User: How can a nanobody grip a site where exposed oily and aromatic side chains lie beside positively charged arginines? The target is a putative phage metallopeptidase domain-containing protein.

Target sequence: MPIKYYEAPDVKRRVDRIIHQLDLAHISPQLVYCCRSRGSKSRYVVARIHGRRRIWQEVLNLPPAYVIEVISERYDRLAEVDQEKTLIHELLHIPKGFAGGFRPHKGYVTREIVERLYTKLQRNKPGNL

Starting nanobody: QVQLQESGGGLVQAGGSLRLSCAASGRTDGIAVMAWFRQTPGKEREFVAAIIWKLNVALYADSVKGRLTISRGNAKNTVSLQMNVLKPDDTAVYYCAAVRETPTEVTGYWGQGTQVTVSS

A model of the two together, with the target as the first chain:
């Protein structure tokens, strides 16, 4: 069964809110896109991040972009807490420089960092708490 | 090889709408991106919109976001550009473009373009 992809405006709204509330200043929300997939053969992957392939930029001069894909079969079964942590995790993969600028100082996306950012997100939610 | 044929260009009054179409033919297996660019005389070709084919994700230039919509067409290997609330500044030759990617090569292709003219 081939993988089918769908628009994910609900995921996009949540991603935009996370970028704003965590003040992820290196990420331009206009350059982050979201989609859903169904029919993935992976048993373990909940979400992926896709960078625009550099060679496509060279052959057509396309602008930079990142796409966060959630795998609906797994993502939709998660509690909201885990959905938000999943999206934080994918956002941490976006480098500080889009065109080969920065590398993460730690070199890793870790559970500890995700947990700290999730806690920060909870403090910053409108209507709180 | 991939051949791209644009259609739907023409003359329209400001505030009006047009729908452009582009059909890819030839070696269309492996098309990874289909896109629209536009060019006015004396200026460089500028990005308008693209679809990442596998993901069905649409990308837009900031200048056209909200007014222009790229989507897959009904026919295989086609894209459309719905153009609404057109302005004289949208006057340009609109080019369809595609990236074909195989394990051994990545190649960009361009159509011949279709003129869009927006009168005030």

Advisor: It has to cover the nonpolar surface without stranding charged groups away from water. All structures and binding effects here come from computation rather than experiment. Each mutant is compared with the parent, the best design so far. Numbering runs sequentially along each chain, not by an antibody scheme.

User: What does A97D do in CDR3?

Advisor: It is predicted to weaken binding greatly. The binder's alanine rests against target L60, and the mutant has no reliable pose. Placing a carboxylate against leucine probably costs hydration without supplying a partner.

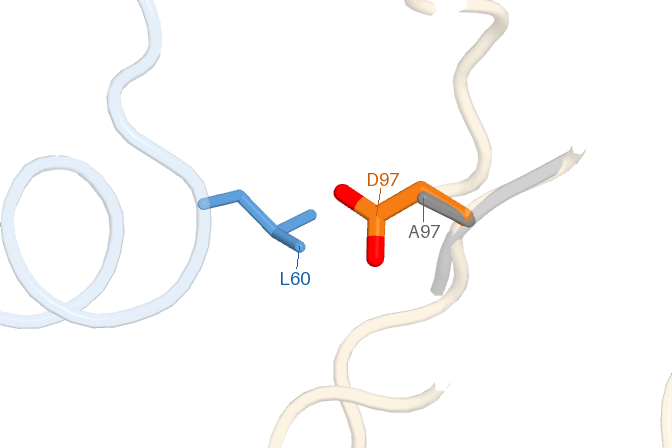
A97D overlaid on the parent's pose near target L60, with the old side chain gray, the new one orange and target residues blue. Only one of the repeated predictions is pictured each time, with dashes for its possible hydrogen bonds; the text goes by what most predictions agree on, which may be fewer bonds.

User: And A58R in CDR2?

Advisor: Predicted binding is essentially unchanged, so the parent stays. Alanine grazes target Y33, whereas arginine forms a salt bridge with target E7. The attraction may only repay the cost of displacing water.

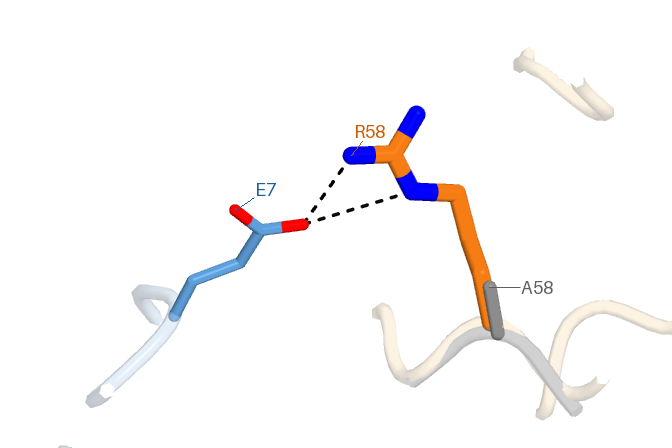
A58R with target E7.

User: How does K54F+V57Y fare?

Advisor: The calculation strongly disfavors it. In the parent's CDR2, K54 lies against target Y5, and V57 meets target Y33, C35 and V67. Two new rings may crowd this surface, but the mutant's placement is uncertain, and neither swap can be blamed alone.

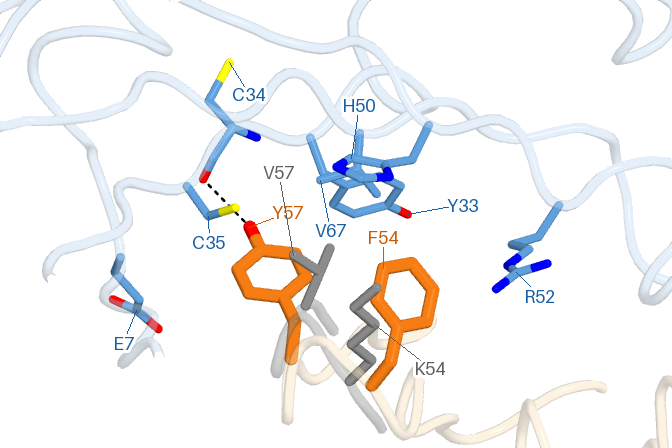
K54F+V57Y with target residues including Y33, C35 and V67.

User: What about I52K+G108S?

Advisor: It brings a large predicted loss. Binder I52 touches target W56, while G108 in CDR3 skims target V59 and L60. No dependable pose emerges, perhaps because both swaps add polarity beside hydrophobic groups.

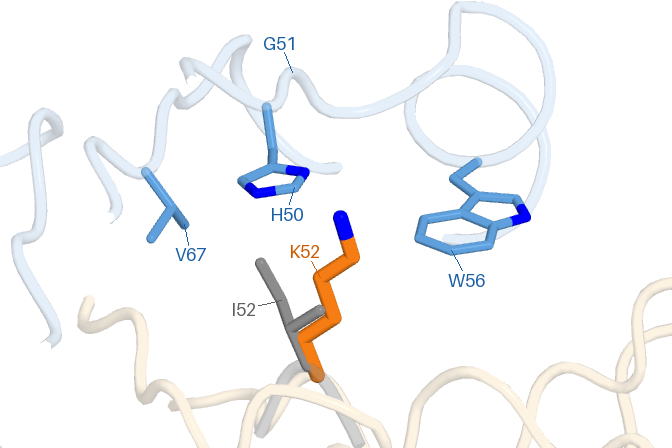
I52K with target H50, G51, W56 and V67.

User: And I52M+V99P?

Advisor: This mutant is far inferior by the score, with no settled pose. Methionine changes the side chain facing target W56, and proline replaces a CDR3 valine that contacts target W56, V59 and L60. Proline could distort the loop, though its effect is not isolated.

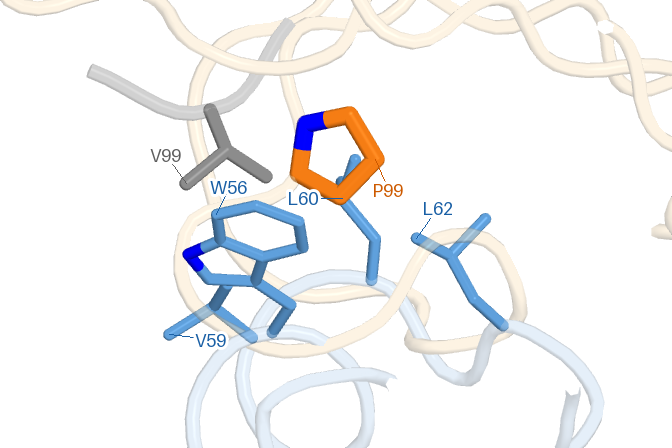
V99P overlaid on the parent's pose, with target W56, V59, L60 and L62.

User: What happens with E101D+Y109L in CDR3?

Advisor: It is predicted to strengthen binding and becomes the parent. Aspartate keeps glutamate's salt bridge to target R53 and hydrogen bond to target W56, but no longer packs against that arginine. Binder position 109 only brushes target L60 before and after, and binder I52 loses its packing against target W56. These contacts do not explain the gain.

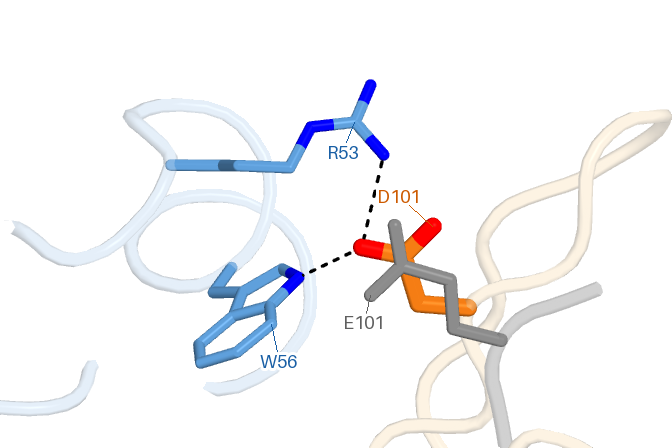
E101D with target R53 and W56.

User: How about K54D+A97N?

Advisor: Binding is predicted to weaken sharply. Binder K54 hardly reaches target Y5 in this parent, while A97 still adjoins target L60. The mutant cannot be placed reliably. Together with A97D, this suggests that position 97 dislikes larger polar groups, although K54D may contribute.

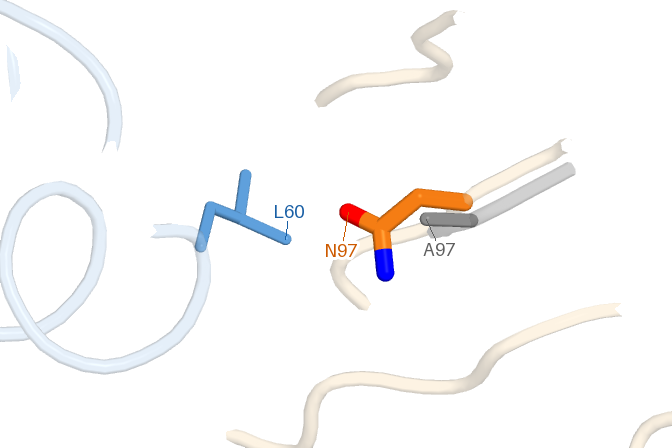
A97N with target L60.

User: What does A32M+V106L give?

Advisor: A large predicted loss, with no trustworthy pose. A32 in CDR1 sits against target W56, and V106 in CDR3 against target I55 and V59. Both replacements remain hydrophobic, so size or shape is the likelier problem.

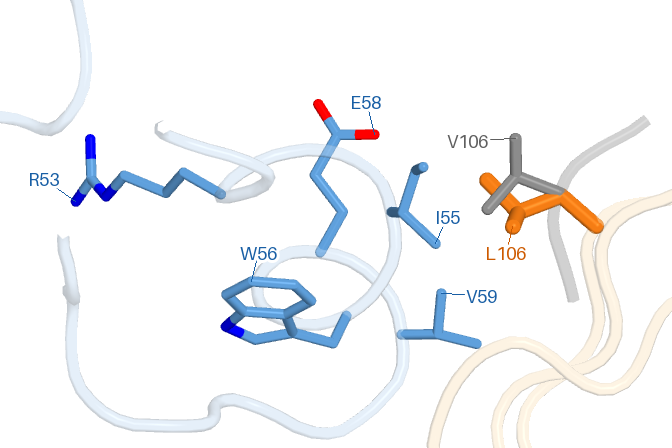
V106L with target residues including I55, W56 and V59.

User: And I52D+L55Q?

Advisor: It is heavily disfavored by the calculation. Binder I52 only grazes target V67, but L55 nestles among target Y5, C35, H50 and V67. The new contacts are unresolved, though making both positions polar plausibly sacrifices hydrophobic burial.

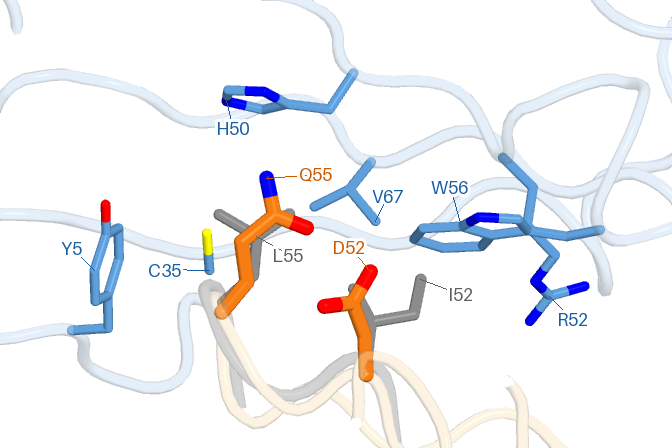
I52D+L55Q with target Y5, C35, H50, R52, W56 and V67.

User: What about V106R alone?

Advisor: It is inferior by the score. Valine touches target I55 and V59, whereas arginine keeps only I55 and brings its positive charge near target R53. Binder V33 also loses target L62. Repulsion and reduced packing probably both matter.

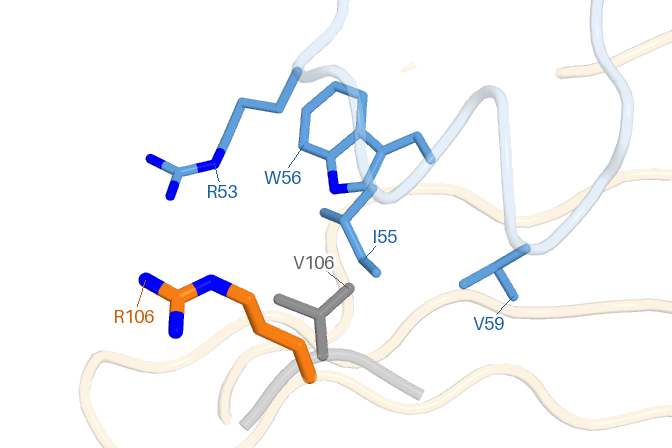
V106R with target R53, I55, W56 and V59.

User: How does I52V+V99R compare?

Advisor: The predicted loss is large, and no clear pose remains. I52V trims a side chain just reaching target V67. V99R puts a long, charged group where valine meets target W56, V59 and L60, which seems the harsher change, but the pair cannot establish that.

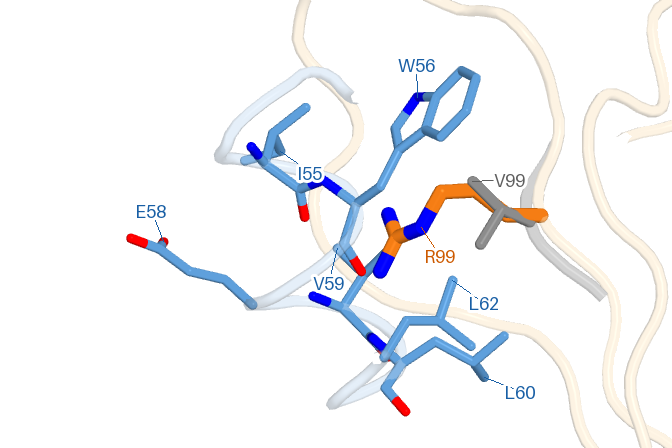
V99R overlaid on the parent's pose, with target residues including W56, V59 and L60.

User: And V33N+L55K?

Advisor: It is predicted to weaken binding severely. V33 in CDR1 contacts target W56 and L62, and binder L55 covers the patch around target C35 and V67. Both swaps replace hydrocarbon with water-seeking groups, which may be why no convincing pose appears.

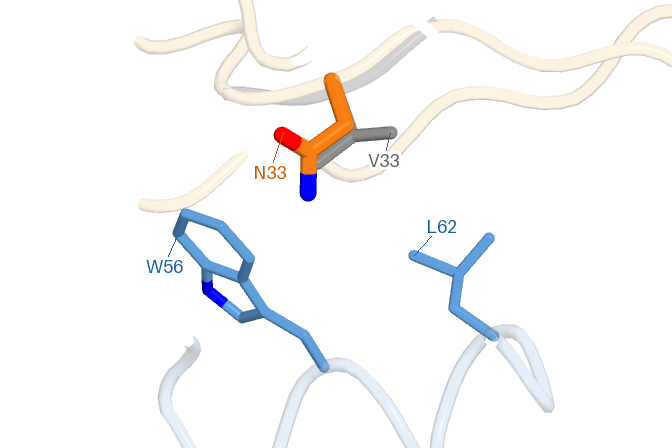
V33N overlaid on the parent's pose, with target W56 and L62.

User: What does L55N do by itself?

Advisor: It is far inferior by the score. Leucine's packing with target Y5, C35, H50 and V67 gives way to an uncertain pose. This isolates binder position 55 and suggests a need for nonpolar bulk, consistent with the glutamine and lysine mutants.

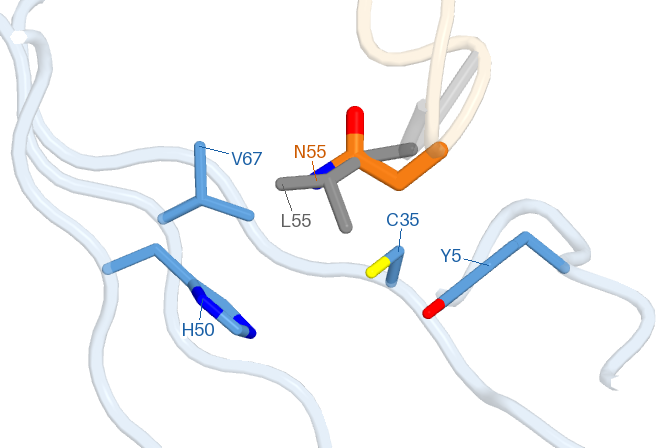
L55N with target Y5, C35, H50 and V67.

User: What about L59R in CDR2?

Advisor: It gives a large predicted gain and is carried forward. Leucine touches target Y33 and A65. Arginine lies against target Y33, W56 and L62 and donates a hydrogen bond to the backbone of target P63. Its long stem can pack while its tip finds a polar partner, which probably makes the charge acceptable.

The pose also shifts. Binder V33 gains target I55, and binder A50 and I52 gain target W56. Meanwhile, binder A32 leaves that tryptophan, and binder V33 and F37 leave target L62.

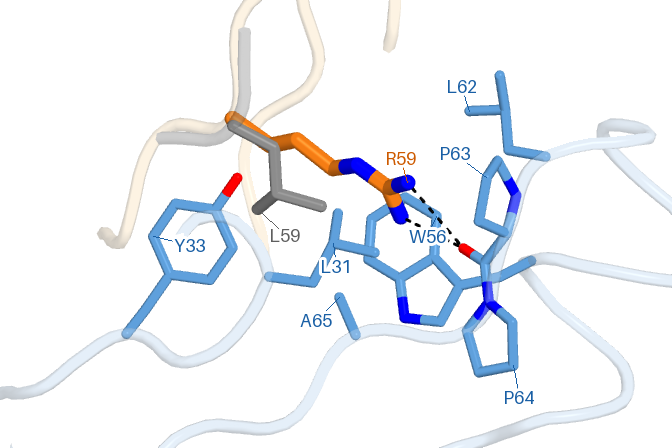
L59R with target residues including Y33, W56, L62 and P63.

User: How does L55F+V106I fare?

Advisor: The calculation favors it, making it the new parent. Phenylalanine keeps leucine's contacts with target Y5, C35, H50 and V67. In the shifted pose, binder V106 touches target R54, and isoleucine reaches target V59 as well, although binder V57 loses target V67. Fuller hydrophobic packing may explain the gain, but neither swap earns the credit alone.

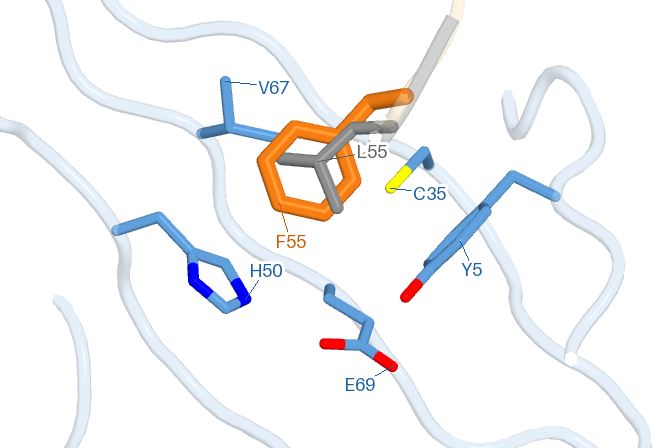
L55F with target Y5, C35, H50, V67 and E69.

User: And I52Y?

Advisor: It is predicted to weaken binding greatly, so isoleucine stays. The parent's I52 rests against target W56, while the mutant has no reliable placement. Tyrosine may fit that space poorly, though bulk need not explain the other mutants at this position.

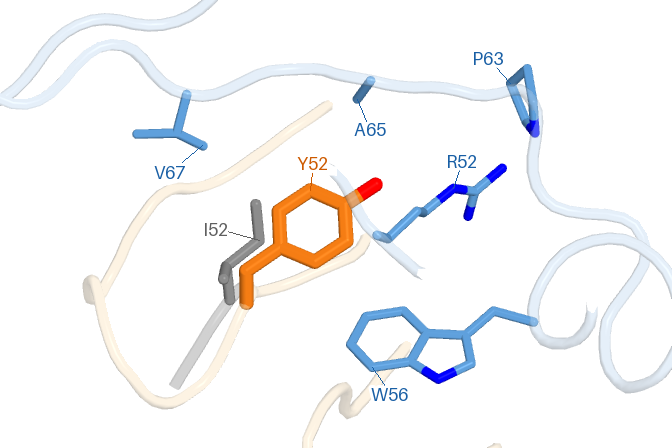
I52Y with target R52, W56, P63, A65 and V67.

User: Which design comes out best overall?

Advisor: The nanobody carrying L55F+L59R+E101D+V106I+Y109L is far superior to the start by the score, and its interface is predicted with confidence.

Final sequence: QVQLQESGGGLVQAGGSLRLSCAASGRTDGIAVMAWFRQTPGKEREFVAAIIWKFNVARYADSVKGRLTISRGNAKNTVSLQMNVLKPDDTAVYYCAAVRDTPTEITGLWGQGTQVTVSS

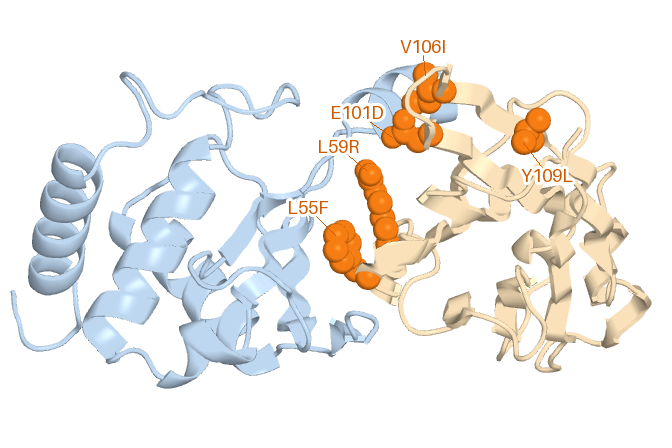
The final complex, with the target pale blue, the binder pale orange and side chains that differ from the start as orange spheres.

User: What does this target want from a binder?

Advisor: The predictions favor a closely fitted hydrophobic surface with a few well-partnered charges. Against the target's strands, binder position 55 suits a sizeable nonpolar residue such as leucine or phenylalanine, flanked by K54 on target Y5 and V57 on target Y33. On the helical side, binder V33, A50 and I52 surround target W56. Binder V99 covers target I55, V59 and L60, and binder I106 meets target R54 and V59. The binder's framework adds F37 on target L60 and F47 on target L62.

The clearest single gain comes from arginine at binder position 59, which combines packing with a backbone hydrogen bond. An acidic residue at binder position 101 complements the target's arginines, pairing with R53 earlier and R52 in the final model.

The calculations disfavor aspartate at binder position 97, asparagine at 55, tyrosine at 52 and arginine at 106. Paired swaps also suggest caution with proline or charge at 99, polarity at 33 and extra bulk at 32 or 57, though their individual effects remain unknown.